# Swapping side chains in a nanobody aimed at the ZO-3 SH3 domain

The target was the SH3 domain of the dog tight junction protein ZO-3: GDSFYIRTHFELEASPPSGLGFTRGDVFHVLDTLCPGPGPSGARGTHWLAVRMGRDLREQERGIIPNQSRAEQLA

The starting nanobody was: QLQLVESGGGLVQAGGSLRLSCTASGSTDGTGWFRQGPGKEREFVASIDLSDGVTYYVDSVKGRFTISRDNAKNTLYLQMNSLKSEDTAVYYCAALEFLGIRVEHHWGKGTRVTVSS

Predicted complex (target, then binder):
């Protein structure tokens, strides 16, 4: 299905159990833009389901990352 | 638009060798090889990180396959030695292209490798 790849431009600590951490320049393959968020309400629209992509083209861990709107709030 | 063209596939007897090539029409930020055998899903084979030259291989090909790159020719190679019938597949070159915050993942059309017993 349709998906896209992004490269991060800031860093964020992991937020277990589902939140992926990253540093500037990490690549993610975004799988689902309508993923429920990590809070108790599960609110949508703040996070993406994604898998970390190595520069070696290997898929690594899967989890959630902030979408563009949430990332702007955290920056 | 970035294009990837593979070559070097063919029919070879088990125990033999082949060298695959992939020429890119422009700069890439990560490259590697994948393969798809009959009735199977496409699987990772080997890759090289162009920033530091570190290579990675799927376990089933370690010690038999070697990935390398000629930067002057913008060409990625896969040297395949000690070939086995299970290596029979269409081999695809893949690359990442950085476009600001977006990243494009590109595939070649593939080159067929058949290993006969």
């Amino acid at each position: 299905g349709d998906s896209f790849y992004i490269r991060t431009h800031f860093e964020l600590e992991a937020s277990p159990p589902s939140g992926l951490g990253f540093t500037r320049g990490d690549v993610f393959h975004v799988l689902d833009t309508l993923c429920p968020g990590p809070g108790p309400s599960g609110a949508r629209g703040t996070h993406w389901l994604a898998v970390r992509m190595g520069r070696d083209l290997r898929e690594q861990e899967r989890g959630i990352i902030p979408n563009q709107s949430r990332a702007e709030q955290l920056a | 638009q970035l294009q990837l063209v593979e070559s070097g596939g063919g029919l070879v007897q088990a125990g033999g060798s082949l060298r695959l090539s992939c020429t890119a029409s422009g700069s890439t930020d990560g490259t590697g090889w994948f393969r798809q055998g009959p009735g199977k899903e496409r699987e990772f084979v080997a890759s090289i990180d162009l920033s530091d030259g570190v290579t990675y291989y799927v376990d089933s090909v370690k010690g038999r396959f070697t990935i390398s790159r000629d930067n002057a020719k913008n060409t990625l190679y896969l040297q395949m030695n000690s070939l086995k019938s299970e290596d029979t597949a269409v081999y695809y070159c893949a690359a990442l292209e950085f476009l600001g915050i977006r990243v494009e993942h590109h595939w070649g059309k593939g080159t067929r490798v058949t290993v006969s017993s």

The site combined target strand residues (Phe4 to Arg7, Gly25, Val27 and Met53) with loop residues (His9 and Gly54 to Arg58). Numbering runs sequentially along each chain, without an antibody scheme. All structures and effects on binding here were computed from a prediction model's view of the interface, and none was measured.

Each variant was built on the best design so far, called the parent. The starting nanobody could not be placed reliably on the target.

1. Ser47His put an imidazole ring at the start of the binder's CDR2, where the serine had no contacts that could be trusted. The modelled interaction got weaker. The variant's placement was also uncertain, so no contact explained the loss.

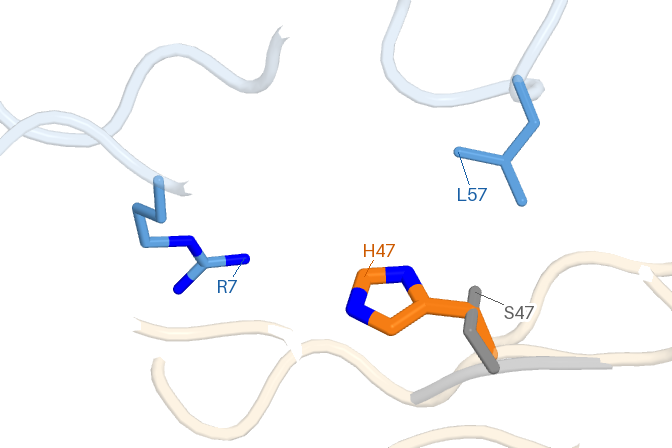
Ser47His near target Arg7 and Leu57, with the parent laid onto the variant's pose, the old side chain in gray, the new one in orange and target residues in blue. Only one of the repeated predictions is pictured each time, with dashes for its possible hydrogen bonds; only those that persist from model to model count as bonds in the text.

2. Asp49Gln replaced a CDR2 acid, which had no established partner, with a longer, neutral amide. The predicted interaction stayed about the same. The nanobody still lacked a dependable position, and the aspartate was retained.

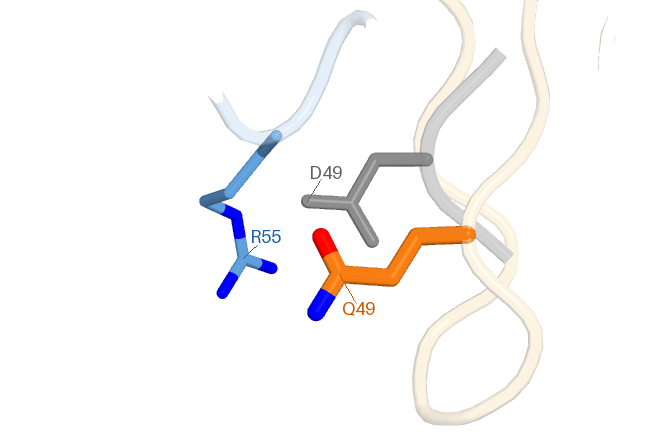
Asp49Gln beside target Arg55.

3. Arg102Ser took a long, positive side chain out of CDR3, although what it had touched was unknown. This weakened the modelled interaction. With neither complex well defined, the cause remained open.

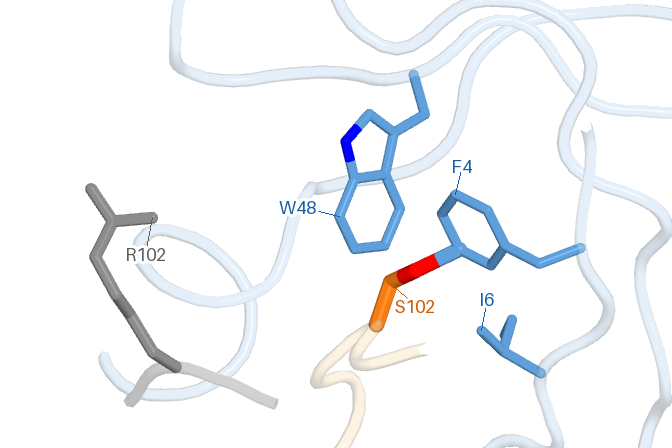
Arg102Ser with target Phe4, Ile6 and Trp48, the parent overlaid on the variant's pose.

4. Gly100Trp exchanged a CDR3 glycine, also without reliable contacts, for the largest side chain. The computed interaction came out weaker, and there was again no credible docking to interpret.

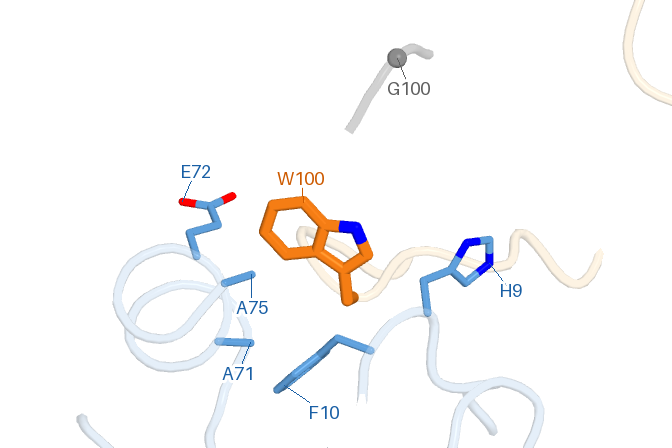
Gly100Trp near target His9, Phe10 and Glu72, with the parent superimposed on the variant's pose.

5. Gly100Ser gave the same glycine a small, polar side chain. The modelled interaction weakened, and the placement stayed unsettled. Since both a small and a large replacement lost ground, the loop may have needed glycine's backbone freedom, though the structures could not confirm it.

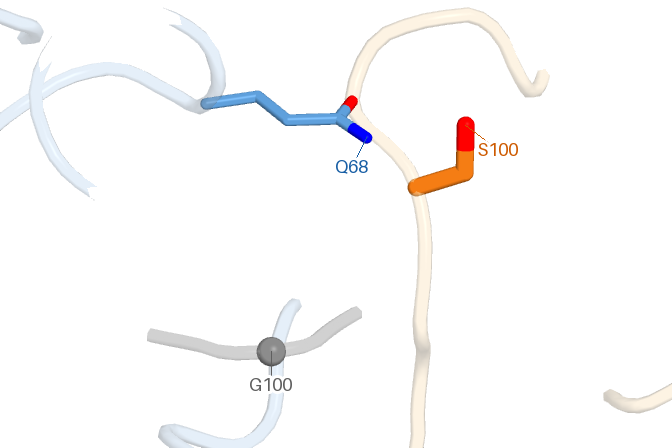
Gly100Ser and target Gln68, with the parent laid onto the variant's pose.

6. His105Leu replaced a polar ring near the end of CDR3, its contacts still undefined, with a branched hydrocarbon. The modelled interaction became far stronger, and this variant became the parent. The nanobody now had a credible position, with its Leu105 resting against target Tyr5. An aliphatic chain probably suited that aromatic surface better than histidine, whose ring nitrogens are costly to bury without hydrogen-bond partners.

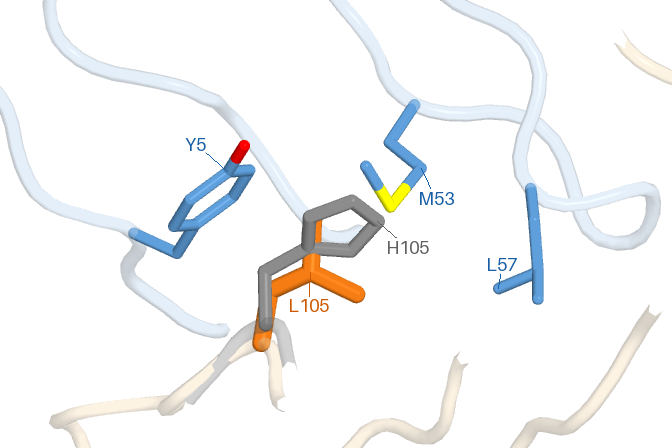
His105Leu with target Tyr5, Met53 and Leu57.

7. Thr31Leu made a CDR1 residue larger and greasier where threonine had only grazed target Leu57. The predicted interaction got weaker, so the swap was dropped. Leucine made the same marginal contact, which left the loss unexplained.

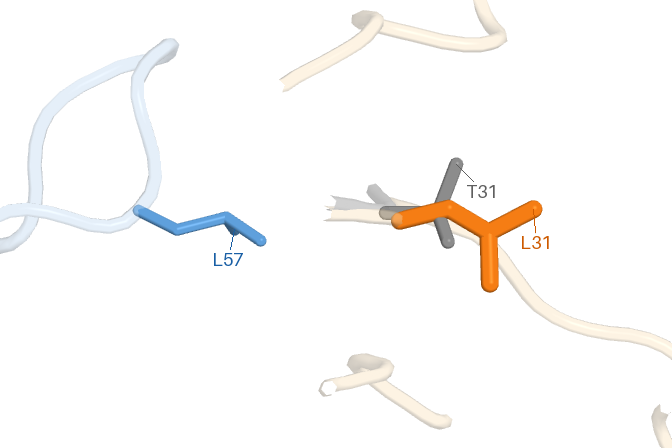
Thr31Leu beside target Leu57.

8. Ser47Val/Ile101Trp changed CDR2 and CDR3 together. Binder Ser47 had lain against target Asp56 and Leu57 and hydrogen-bonded to the Asp56 backbone, while binder Ile101 had touched target His9 and paired its backbone with that of target Arg7. The modelled interaction weakened, and the nanobody could no longer be placed with confidence. Valine has no hydroxyl to maintain serine's hydrogen bond, a plausible cause, but this variant could not separate the swaps.

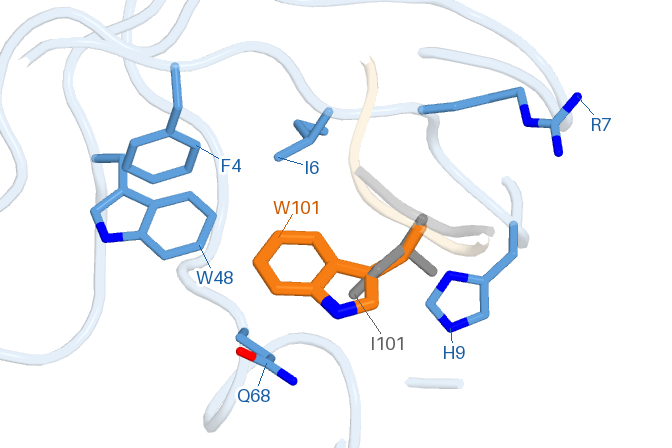
The Ile101Trp swap among target residues including Ile6, Arg7 and His9.

9. Gly30Arg added a long, positive side chain to CDR1, where glycine had just brushed target Leu57. The computed interaction grew stronger, and the swap joined Leu105 in the parent. The arginine lay against target Arg55 and Leu57 and hydrogen-bonded to the backbone of target Gly25 and Gly54. Its reach probably mattered, since arginine offers both a hydrocarbon stem for packing and a tip that can donate to backbone carbonyls.

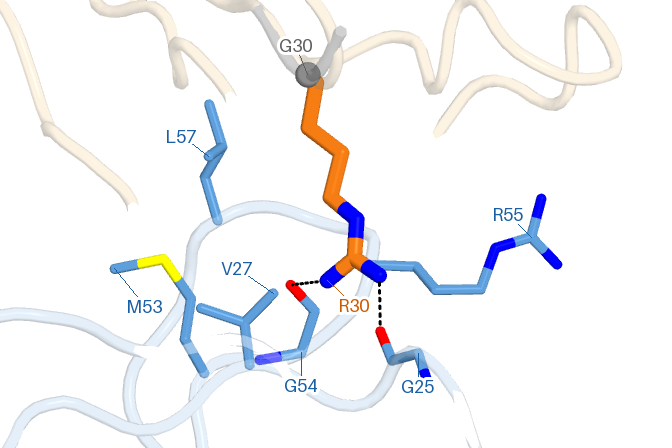
Gly30Arg with target Gly25, Val27, Met53, Gly54, Arg55 and Leu57.

10. Val103Tyr enlarged a CDR3 residue that had sat against target Tyr5, Ile6 and Arg7 and shared a backbone hydrogen bond with Tyr5. The result was a weaker modelled interaction. Tyrosine kept those contacts and added a hydrogen bond to target Arg7, which also gained a salt bridge with binder Asp29. However, binder Phe98 left target Arg7 and Val27, binder Arg30 approached the like charge of Arg7, and binder Ser47 lost its hydrogen bond. The ring seemed to gain its contacts at the expense of others.

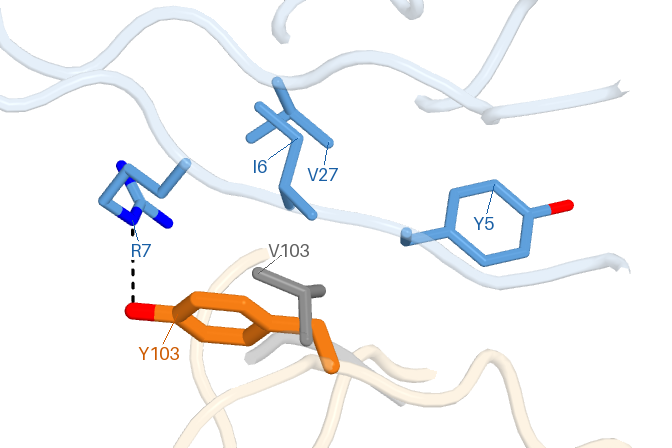
Val103Tyr with target Tyr5, Ile6, Arg7 and Val27.

11. Ile101Trp/Leu105Ile altered two hydrophobic CDR3 residues. In the parent, Ile101 had touched target Ile6 and bonded to the backbone of target Arg7, and Leu105 had rested on target Tyr5. The predicted interaction was essentially unchanged, so the parent stayed. Both replacements preserved those contacts, while binder Val54 met target Arg55 and binder Arg30 lost its bond to target Gly54. Tryptophan's being tolerated here cast more suspicion on Ser47Val in variant 8, although the parents differed.

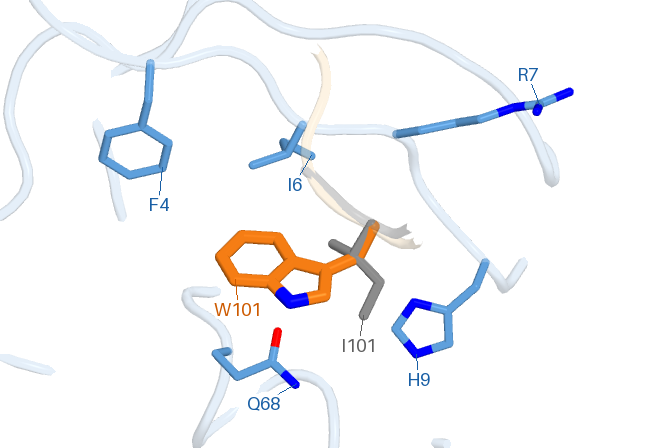
The Ile101Trp swap with target Phe4, Ile6, Arg7, His9 and Gln68.

12. Gly32Ser added a small side chain at the end of CDR1, where glycine had made only glancing contact with target Leu57. The modelled interaction got weaker. The new serine hydrogen-bonded to the backbone of target Asp56, but binder Ser47 lost its own bond to that residue. Binder Arg30 also let go of target Gly54, and binder Tyr56 of target Arg55. The added hydroxyl may simply have displaced an existing partner and unsettled its neighbours.

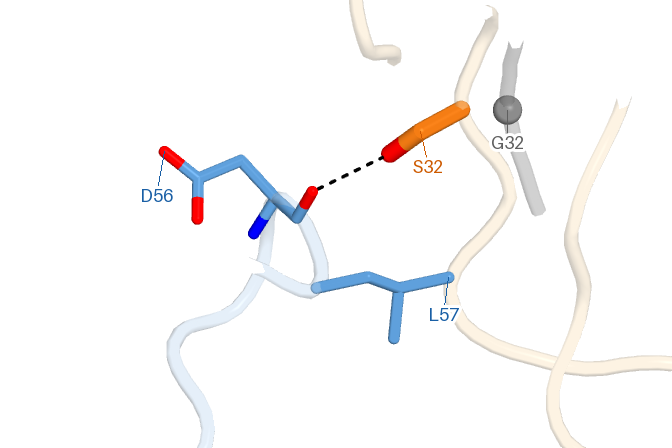
Gly32Ser near target Asp56 and Leu57.

13. Asp49Trp put a bulky, neutral ring in place of the CDR2 aspartate that had nestled against target Arg55 in a salt bridge. The computed interaction became far weaker. Tryptophan still touched that arginine, but the charge pair was gone, and binder Arg30 lost its contacts with target Gly54, Arg55 and Leu57. Lost charge and added bulk probably both contributed. Glutamine had made little difference here, but in a parent with no settled position to disturb.

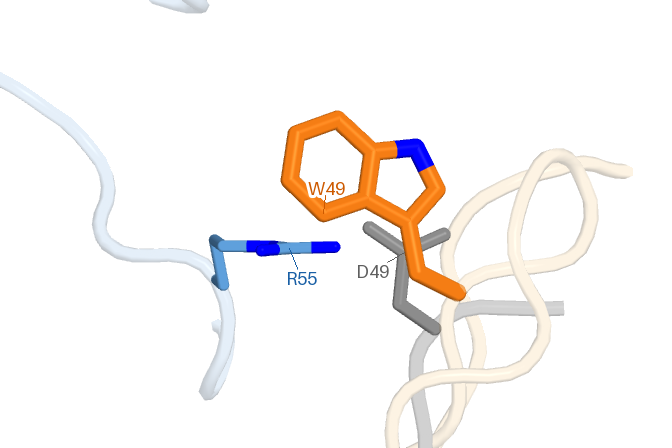
Asp49Trp beside target Arg55.

14. Thr28Val/Thr31Met made two CDR1 threonines hydrophobic. Thr28 had no consistent contact with the target, and Thr31 had only skimmed target Leu57. The modelled interaction strengthened, and both swaps were carried forward. Neither new side chain touched more than its predecessor. Elsewhere, binder Ser47 settled against target Leu57, while binder Arg30 lost its bond to target Gly54 and neared the positive charge of target Arg55. An indirect effect on loop shape was possible, but the contacts did not explain the gain, and neither swap could be credited alone.

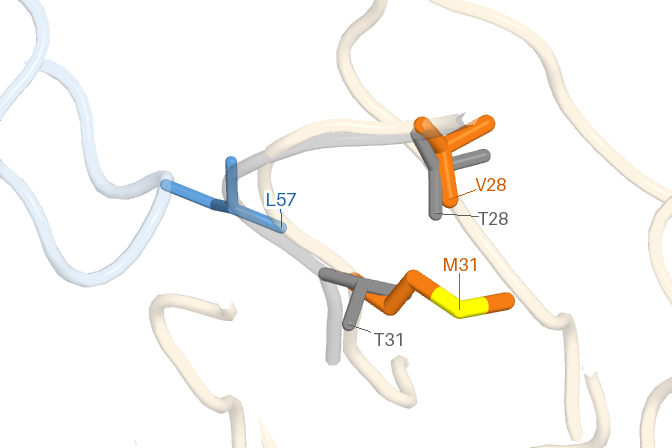
Thr28Val/Thr31Met with target Leu57.

15. Tyr56Phe removed the hydroxyl from a binder ring at the far end of CDR2 that had leaned on target Arg55 and Asp56. The predicted interaction held about level, and the parent kept its tyrosine. Phenylalanine touched the same residues, suggesting that the ring did most of the work.

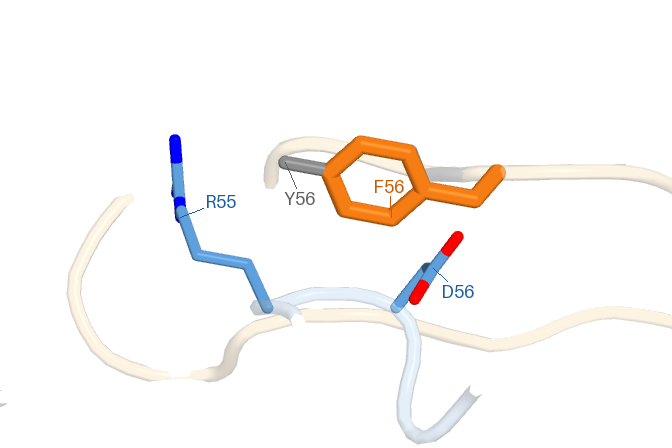
Binder Tyr56Phe with target Arg55 and Asp56.

16. Val103Leu added one carbon to the CDR3 valine that had lain along target Tyr5, Ile6 and Arg7. The modelled interaction turned weaker. Leucine kept those contacts and the backbone bond to Tyr5, and also reached target Val27. As with tyrosine, binder Asp29 paired with target Arg7 while binder Arg30 came close to that same positive charge. Packing was lost between binder Leu96 and target Met53, and between binder Asp49 and target Arg55. Valine's compact, strand-friendly shape likely fitted better than either larger residue.

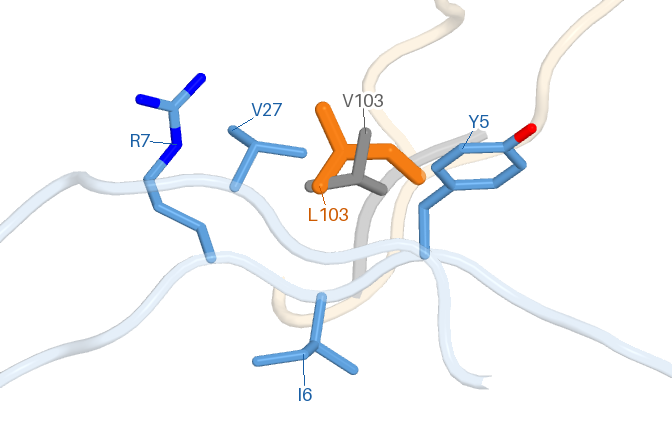
Val103Leu with target Tyr5, Ile6, Arg7 and Val27.

17. Asp49Pro/Tyr56Asp removed an acid from one part of CDR2 and installed one in another. Binder Asp49 had formed a salt bridge with target Arg55, and binder Tyr56 had covered target Arg55 and Asp56. Together the swaps weakened the computed interaction. Proline made no lasting contact, and the new aspartate paired with target Arg58 but sat near the negative target Asp56. Binder Asp52 also lost its bridge to target Arg55, and binder Ser47 its hydrogen bond. The new charge pair apparently could not make up for a looser hold on this loop.

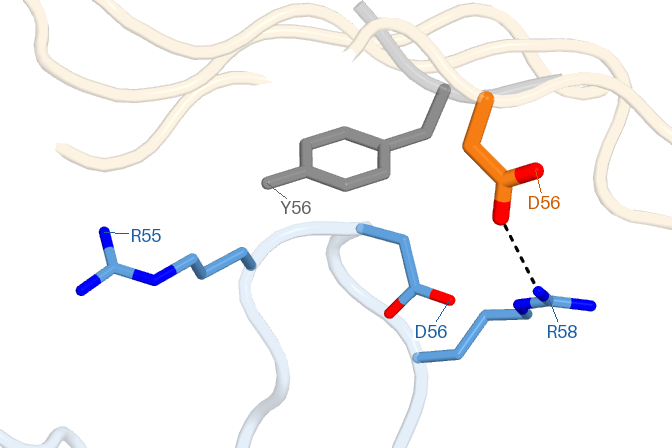
Binder Tyr56Asp with target Arg55, Asp56 and Arg58.

18. Phe98Asp/Ile101Asp put two acids into CDR3, where Phe98 had pressed against target Arg7 and Val27, and Ile101 against target Ile6 and His9. The modelled interaction was weaker. Binder Asp98 and Asp29 formed salt bridges with target Arg7, and binder Asp101 kept the backbone pairing and hydrogen-bonded to target His9. However, the swapped positions no longer touched target Val27 or Ile6, and binder Ser47 and Leu96 slipped off target Leu57. The polar gains probably failed to repay the lost packing and the cost of stripping water from the acids.

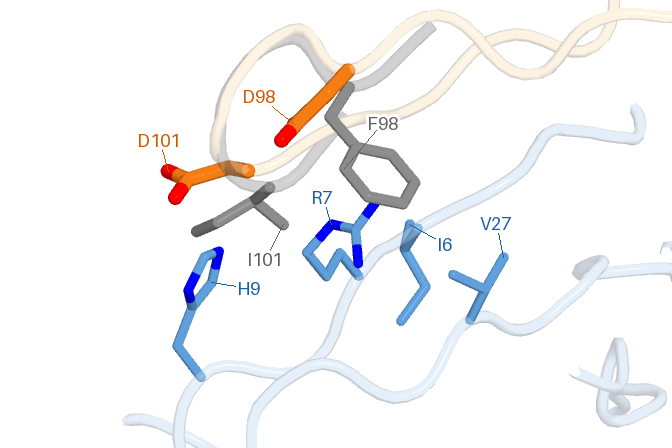
Phe98Asp/Ile101Asp with target Ile6, Arg7, His9 and Val27.

19. Leu105Lys placed a flexible, positively charged side chain where the CDR3 leucine had met target Tyr5. The predicted interaction hardly moved, and leucine stayed. Lysine touched both Tyr5 and Met53 of the target, so its hydrocarbon stem could plausibly stand in for leucine.

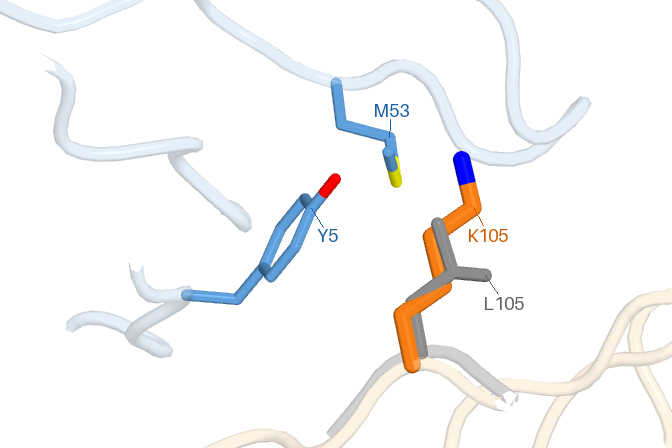
Leu105Lys with target Tyr5 and Met53.

The best design was variant 14, which carried Thr28Val/Gly30Arg/Thr31Met/His105Leu: QLQLVESGGGLVQAGGSLRLSCTASGSVDRMGWFRQGPGKEREFVASIDLSDGVTYYVDSVKGRFTISRDNAKNTLYLQMNSLKSEDTAVYYCAALEFLGIRVELHWGKGTRVTVSS

Its modelled interaction was far stronger than that of the starting nanobody, although confidence in the predicted interface was only moderate.

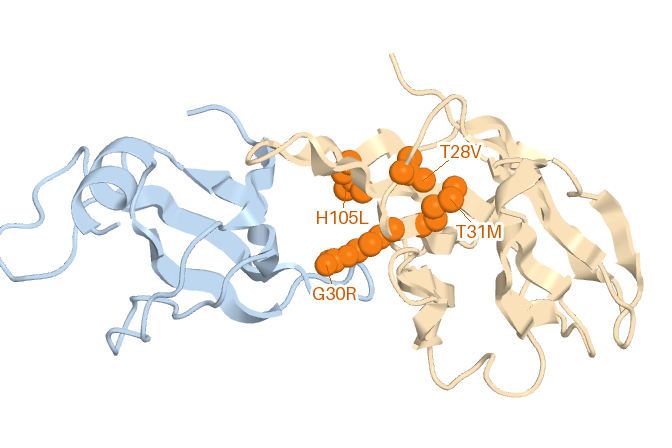
The whole final complex, with the target in pale blue, the binder in pale orange and the side chains that differ from the start as orange spheres.

Along the target's strands, the predictions favored a hydrophobic CDR3, with binder positions 101 and 103 bonding backbone to backbone with target Arg7 and Tyr5. The largest gain came from an aliphatic side chain at binder position 105, against target Tyr5. Leucine served there, as did lysine and, in a double swap, isoleucine. The binder did best with a compact valine at 103, and its Phe98 covered target Arg7 and Val27.

Around the target's Arg55 and Leu57, the predictions favored a long arginine at binder position 30, a serine able to hydrogen-bond at 47, an aspartate at 49 and an aromatic ring at 56. Binder Phe34, Phe44, Asp52 and Leu96 also met this loop but were never varied, and the Val28/Met31 pair appeared to help indirectly.

The models argued against enlarging binder positions 32 or 103, putting bulk in place of the acid at 49, or trading CDR3's hydrophobic contacts for acids. Several variants gained a hydrogen bond or salt bridge and were still predicted to bind more weakly, so each new contact had to be weighed against those it displaced.